# Substitutions in a minibinder against a DUF4174 protein

The target was a DUF4174 domain-containing protein from Cyclobacteriaceae.

Target sequence: MKILITLLFIMGSSFSQTHIEIKDLQWKNRVLLVFPADKNAKGLGLTDAIQVDLVDRDLIYFYFGDEFESNSPYTFTKNYQKELQKLYGSGSDKGNYVLIGKDGGSKLEEFGNEINWQLLFSTIDSMPMRIREMKNKPQ

Starting binder sequence: DEEDREELYRYMFKYIVLLIRVYRKKGYLIDKDMKKKLAKIVKNVFQDDDSVVDDDVIKKLIDLALEYVNENDDDEQQ

This is the structural model for those sequences.
Amino acid sequence: MKILITLLFIMGSSFSQTHIEIKDLQWKNRVLLVFPADKNAKGLGLTDAIQVDLVDRDLIYFYFGDEFESNSPYTFTKNYQKELQKLYGSGSDKGNYVLIGKDGGSKLEEFGNEINWQLLFSTIDSMPMRIREMKNKPQ
Amino acid sequence: DEEDREELYRYMFKYIVLLIRVYRKKGYLIDKDMKKKLAKIVKNVFQDDDSVVDDDVIKKLIDLALEYVNENDDDEQQ
């Protein structure tokens, strides 16, 4: 009775991660694809405030450094990641990021490692669908 | 409706001013080629299946926004 072990490993072979394609998020989420110049970088280092702002806009990001990072349980197969790199990656040694709207269309493509969050959120907030979403939210 | 269109154009103007300030801070000149890039971004952002934005309106708003920034920003002298 004394040893109530132990450990709370949520373990086992988890099938909670789901391999998807970007089209599976259409009409559900906005998507940010991030292709860093320095693949050894340790992800985006998001503040709590930015994370709240992502959730408020239904924005899922995917970071394609040496360690894959996302604010979602979704993943991609390795072949699909290569396809995303070909379609949306710039080939630039400075890296890039791409914003995809809920309609699946590319809305903003920027070069550089550093995400301009003000530009990104203002871009989303200018979209007709986002404006309708904000008008329909209860206060 | 006319009031909704005027509201849309005000949103577009505000967004274009932001774009111009961002690209000038990055060191770009807002020349003819950059105006084409800005127009493409604005169209991608503001157009959806239910609305189409006139290319001539976008071009006029870009010119007005650049004039506004030039008159109101005093940090960029050549």

All structures and outcomes here were computed, and none was confirmed by experiment.

## Trial 1: V22->L + I41->D + D48->S

With V22->L + I41->D + D48->S, the binder ranked worse than the starting design, which remained the parent sequence. V22 in helix 1 had rested against target L119, and I41 in helix 2 against target L108. Loop residue D48 had met target P128 and formed a salt bridge with target R132. The variant could not be placed reliably. A charge beside a leucine and a lost ion pair were both plausible costs.

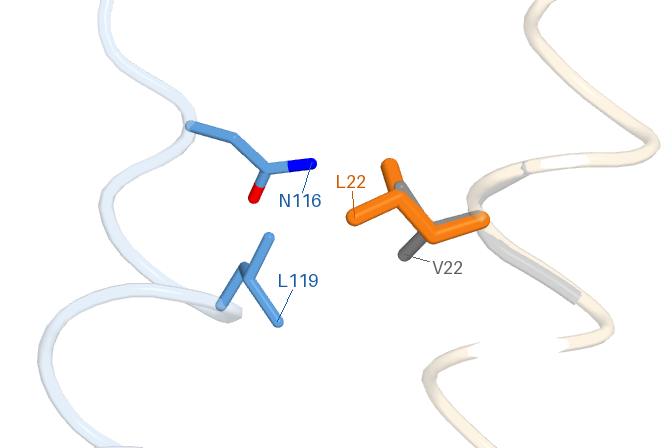
V22->L overlaid on the earlier pose near target N116 and L119, with the old side chain gray, the new one orange and target residues blue. Each close-up shows one of several predicted models, with close polar atoms joined by dashes; a bond that most other predictions lack is treated as absent in the text.

## Trial 2: E7->W + L18->I + N44->Q + V45->L

Computed binding fell sharply with E7->W + L18->I + N44->Q + V45->L. In helix 1, E7 had grazed target K135 and L18 had covered target L119. In helix 2, the N44 backbone had hydrogen-bonded to target K107, while V45 sat against target T123 and S126. No dependable pose emerged. Three substitutions were conservative, but altered length or branching may have spoiled a close fit, as may the bulky tryptophan.

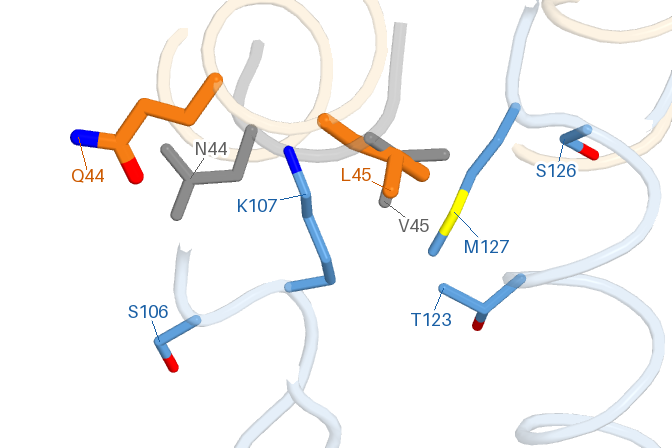
V45->L and N44->Q with target S106, K107, T123, S126 and M127.

## Trial 3: D4->E + L8->I + Q47->S

D4->E + L8->I + Q47->S ranked far better and became the parent sequence. In helix 1, D4 had made no lasting contact, whereas E4 formed a salt bridge with target R132. Position 8 had no consistent partner before or after. In helix 2, Q47 had brushed target K107, and S47 brushed target D103 as well.

Binder D48 left target P128 and R132 to lie against target M127 and hydrogen-bond to the backbone of target M129, while binder F46 gained target P128. Glutamate's extra methylene may have let it reach the arginine and freed D48 for its new role, although no substitution was tested alone.

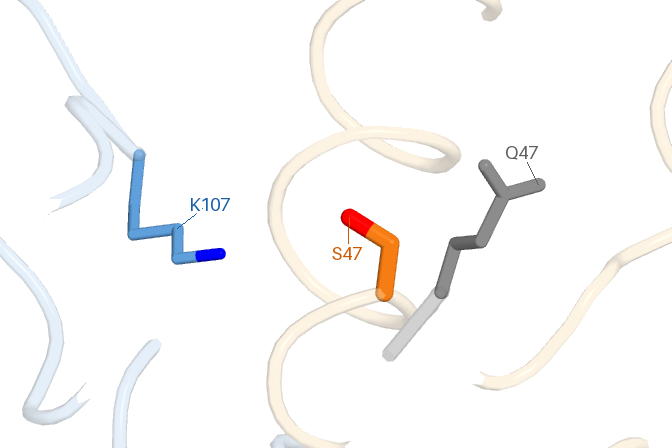
Q47->S beside target K107.

## Trial 4: A65->G + E67->S + D74->P

A65->G + E67->S + D74->P left computed binding about level and was not kept. All three positions lay in helix 3, and neither the old nor the new residues engaged the target. Glycine and proline usually weaken helices, so the predicted interface seemed fairly insensitive to this stretch.

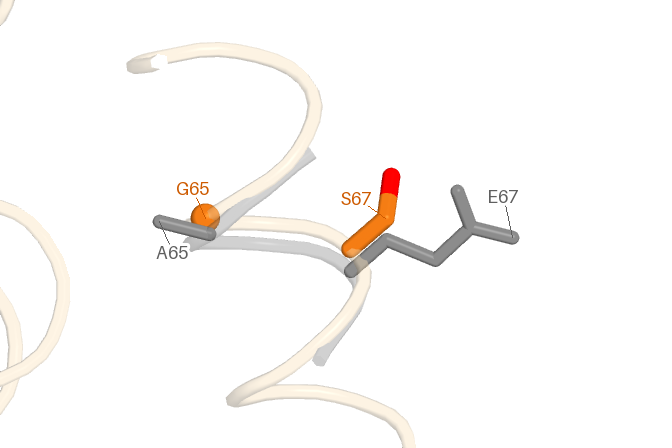
A65->G and E67->S, with no target residue close enough to draw.

## Trial 5: L19->A + Y23->W + F46->V

L19->A + Y23->W + F46->V was predicted to destabilize the complex greatly. In helix 1, L19 had lightly met target L119, and Y23 had hydrogen-bonded to target E110. F46 in helix 2 had leaned on target S126 and P128. The variant's placement was uncertain. Two smaller hydrophobic side chains and the loss of the tyrosine hydroxyl could each have contributed.

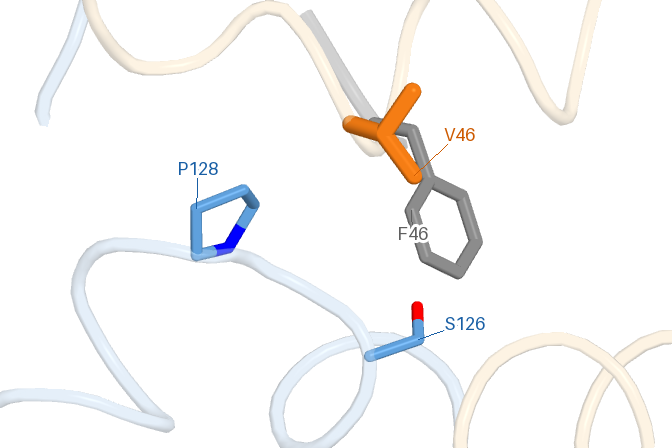
F46->V with target S126 and P128.

## Trial 6: F46->M + E67->S + E76->L + Q77->L

Computed binding went up with F46->M + E67->S + E76->L + Q77->L, and this variant became the parent sequence. M46 only skimmed target P128, where the phenylalanine had pressed against both that proline and target S126. The three helix 3 positions stayed off the interface.

The gains appeared in helix 1: E4 settled against target R132, I8 against target P128 and Y11 against target M134, although V22 lost target L119. A flexible methionine may have allowed that helix to seat differently, but its effect could not be separated from the others.

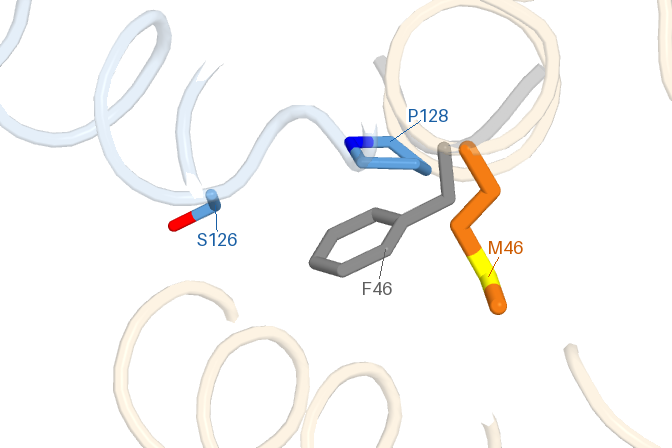
F46->M with target S126 and P128.

## Trial 7: V17->I + L29->K + A65->G

V17->I + L29->K + A65->G was expected to hurt binding and was dropped. The positions lay in helix 1, a loop and helix 3, respectively, and none held a stable contact with the target in either design. The contacts did not explain the decline.

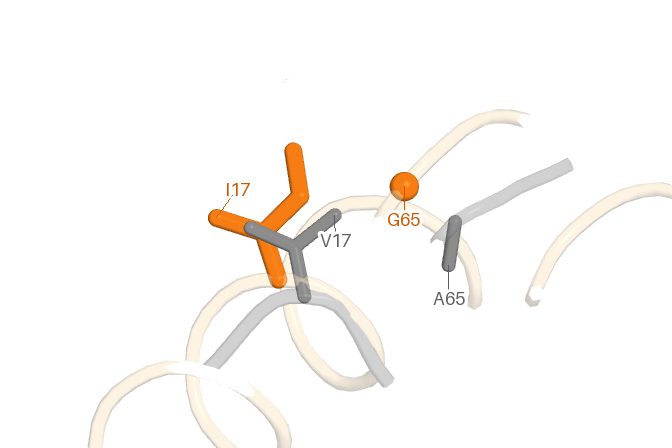
V17->I and A65->G, with no target residue near enough to show.

## Trial 8: Y15->L + L18->I + L61->Y + L77->V

The variant Y15->L + L18->I + L61->Y + L77->V ranked worse. Y15 in helix 1 had stretched across target S122, T123 and S126, with a hydrogen bond to the threonine. Leucine lost that bond and the S122 contact. I18 still met target L119, and the helix 3 positions remained unengaged. Binder Y11 and V45 gained contacts with target S126 and T123, respectively, apparently without making up the difference. Losing tyrosine's reach and hydroxyl was a plausible cause.

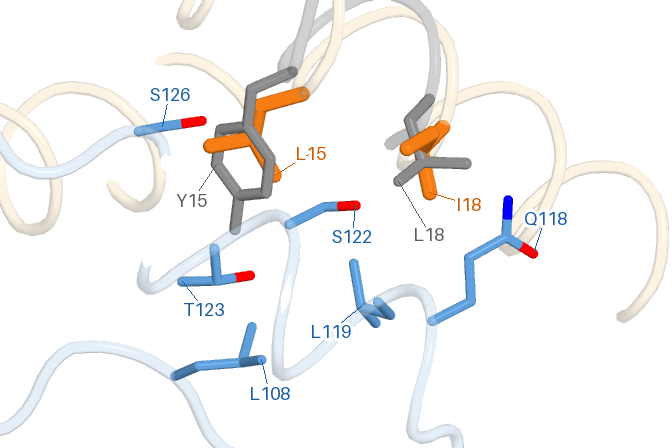
Y15->L and L18->I among target L108, Q118, L119, S122, T123 and S126.

## Trial 9: I41->E + S47->K + D48->N + D49->Q

A large drop in computed binding followed I41->E + S47->K + D48->N + D49->Q. In the parent sequence, D48 had held target M127 and M129, and its loop neighbor D49 had touched target M129 and paired with target R132. The binder now adopted a different pose, with N48 hydrogen-bonded to target K28 and Y74, and Q49 against target P73. Positions 41 and 47 lost their faint contacts around target K107. Neutralizing the two aspartates may have released the loop from its site.

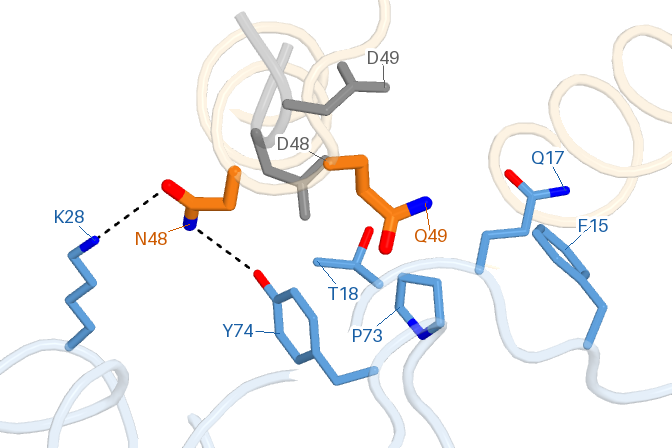
D48->N and D49->Q near target K28, P73 and Y74, with the old binder overlaid on the new pose.

## Trial 10: M12->S + N44->Q + D49->W + D50->I

M12->S + N44->Q + D49->W + D50->I ranked far worse. W49 spread over target P128, M129 and R132 but could not form the salt bridge. Loop residue D50 had rested on target W27, close to the like charge of target D103, whereas I50 merely grazed target P128. Q44 kept the bond to target K107 but lost the one to the backbone of target S106.

In helix 1, position 12 lost a marginal contact with target S126, and E4 no longer lay against target R132. Added hydrophobic surface seemed a poor replacement for specific polar contacts, even with a likely repulsion removed.

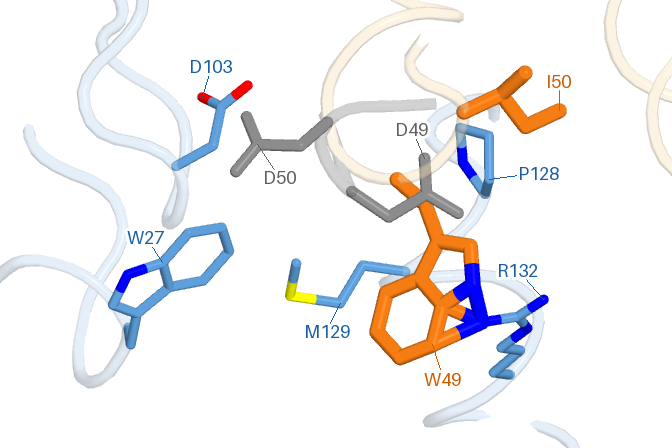
D49->W and D50->I with target W27, D103, P128, M129 and R132.

## Trial 11: V17->I + V52->P + L61->Y

The ranking was essentially unchanged by V17->I + V52->P + L61->Y, so the parent sequence was retained. None of these positions, including 52 in the loop, engaged the target before or after. Binder M46 sat more fully on target P128, while E4 lost its packing with target R132. Tolerance of V17->I and L61->Y here suggested that other substitutions had driven the declines in trials 7 and 8.

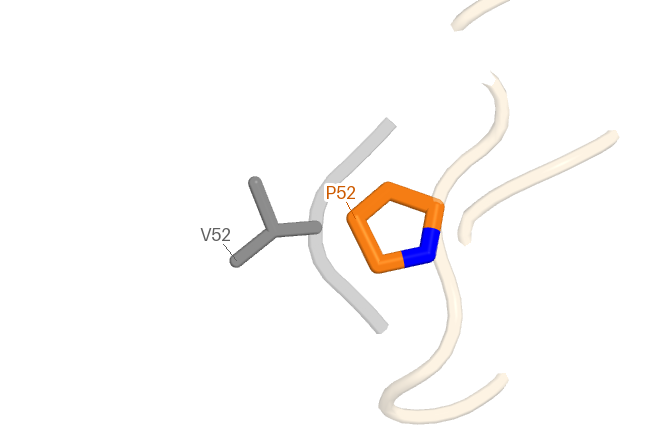
V52->P, with no target residue within drawing range.

## Trial 12: E7->W + L19->Y + V45->K

E7->W + L19->Y + V45->K was expected to hurt binding severely. In the parent sequence, E7 lay along target I131 and formed a salt bridge with target K135, L19 met target L119, and V45 nestled against target S126 and M127. The variant had no trustworthy pose. Likely costs included the lost ion pair, crowding by tyrosine and a lysine charge beside methionine. Trial 2 had also changed positions 7 and 45 together, so their effects remained entangled.

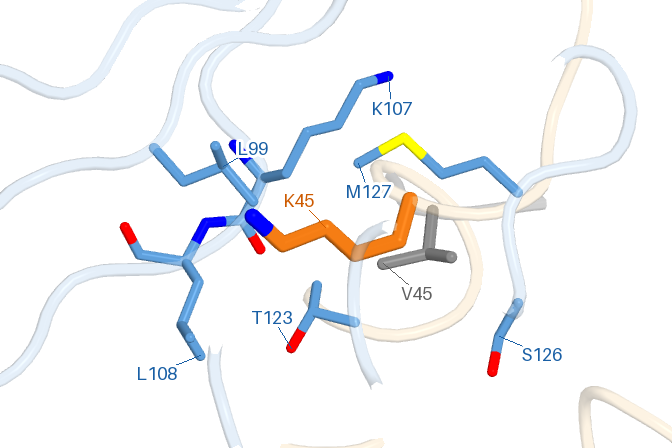
V45->K overlaid on the earlier pose, with target L99, K107, L108, T123, S126 and M127.

## Trial 13: Y11->W + K26->N + D48->M

Computed binding went down steeply with Y11->W + K26->N + D48->M. In helix 1, Y11 had covered target I131 and M134, and K26 had formed a salt bridge with target E110. The new contacts could not be read with confidence. Asparagine lacked the charge for that bridge, and methionine was a poor substitute for D48 as a hydrogen-bond partner for the backbone of target M129. The larger ring at position 11 may also have fitted badly.

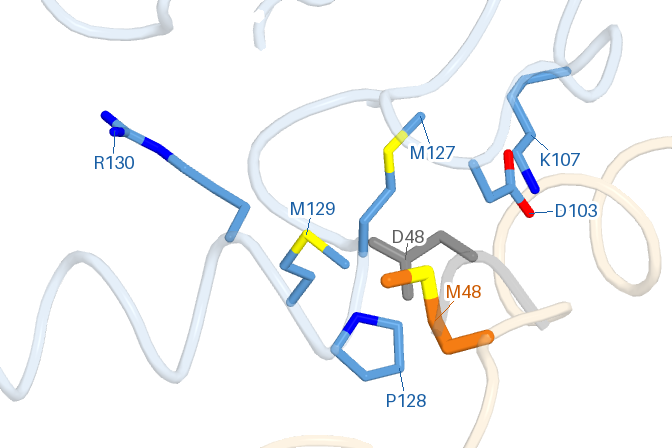
D48->M with target D103, K107 and M127 through R130.

## Trial 14: Y15->L + N44->D + M46->F + D48->M

Y15->L + N44->D + M46->F + D48->M was predicted to destabilize the complex strongly. L15 again lost target S122 and the hydrogen bond to target T123. D44 lost the bond to the backbone of target S106, and M48 touched target P128 and M129 without the aspartate's bond to the backbone.

F46 regained its hold on target S126 and P128, while the packing that binder E4, I8 and Y11 had acquired in trial 6 disappeared. That reversal fitted the idea that position 46 influenced how helix 1 sat, though the missing hydrogen bonds could also explain the result.

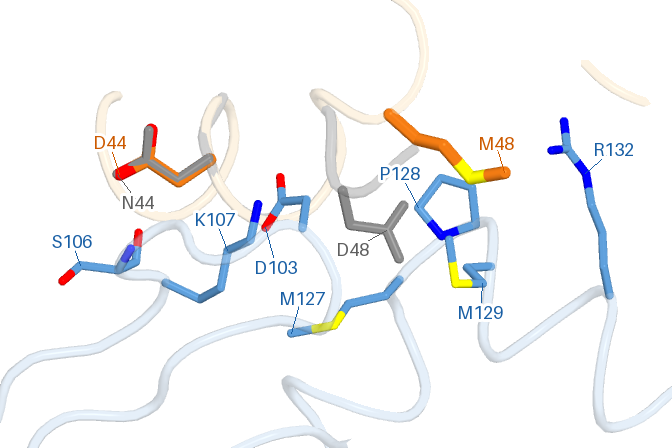
D48->M and N44->D with target S106, K107, M127, P128 and M129.

## Trial 15: Y15->F + L18->H + K59->L

The combination Y15->F + L18->H + K59->L ranked far worse. F15 kept the tyrosine's neighbors but had no hydroxyl to bond with target T123. H18 reached target Q118 and S122 as well as L119, placing a polar ring against that leucine. Position 59 in helix 3 stayed clear of the target.

Binder M46 gained packing with target P128 and S47 a hydrogen bond to target K107, but E4 and I8 lost packing with target R132 and P128, respectively. Every variant lacking the Y15 hydroxyl ranked lower, suggesting that it mattered, although each carried other substitutions.

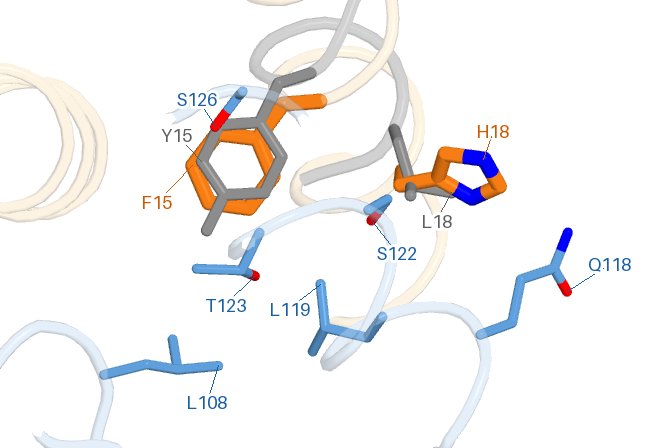
Y15->F and L18->H among target L108, Q118, L119, S122, T123 and S126.

## Trial 16: L19->K + K26->R + S47->R + D50->R

With L19->K + K26->R + S47->R + D50->R, computed binding fell far below that of the parent sequence. The pose changed: position 19 moved from target L119 to V55, and position 50 from target W27 to S16. R26 paired with target D56 instead of E110 and lay near target R130, while R47 left the edge of target D103 and K107 for target K28. Both arginines thus faced like charges. The added positive charge and lost leucine probably suited the original site poorly.

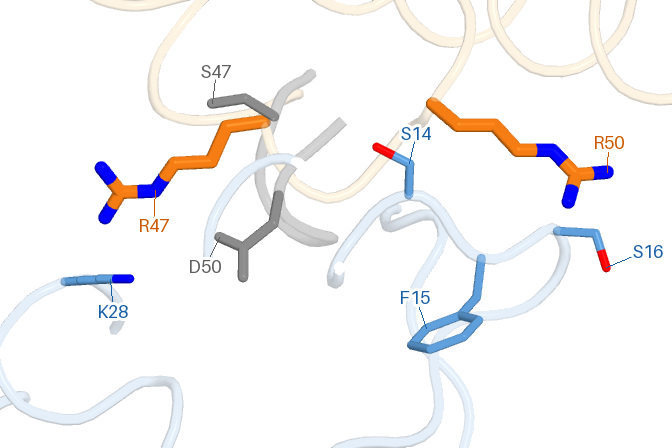
D50->R and S47->R near target S14, F15, S16 and K28, with the old binder overlaid on the new pose.

## The resulting design and what the predictions favor

The best design came from trial 6 and ranked far better than the start, with a confidently predicted interface. It carried D4->E + L8->I + F46->M + Q47->S + E67->S + E76->L + Q77->L.

Final binder sequence: DEEEREEIYRYMFKYIVLLIRVYRKKGYLIDKDMKKKLAKIVKNVMSDDDSVVDDDVIKKLIDLALSYVNENDDDLLQ

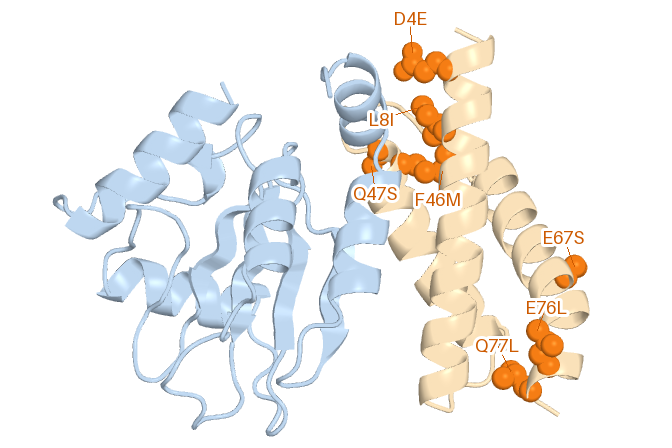
The whole final complex, with the target pale blue, the binder pale orange and side chains that differ from the start as orange spheres.

The predictions favored a hydrophobic binder face with polar anchors around it, although the grouped substitutions left each position's role an inference. That face used leucines at 18 and 19 against target L119, a compact valine at 45 against target S126 and M127, and I8 and Y11 over the patch formed by target P128, I131 and M134. Flexible methionine at 46 accompanied fuller helix 1 packing on that patch.

The preferred anchors were acids at 4 and 49 for target R132 and at 7 for target K135, with Y23 and K26 facing target E110. Tyrosine at 15 supplied a hydrogen bond to target T123, while asparagine at 44 and aspartate at 48 bonded to the target backbone at S106 and M129, respectively.

The predictions disfavored variants that replaced the loop aspartates at 48 to 50, removed the Y15 hydroxyl, or put charges at hydrophobic positions 19, 41 and 45. Larger side chains that touched more of the target did not rescue variants that had lost hydrogen bonds or salt bridges.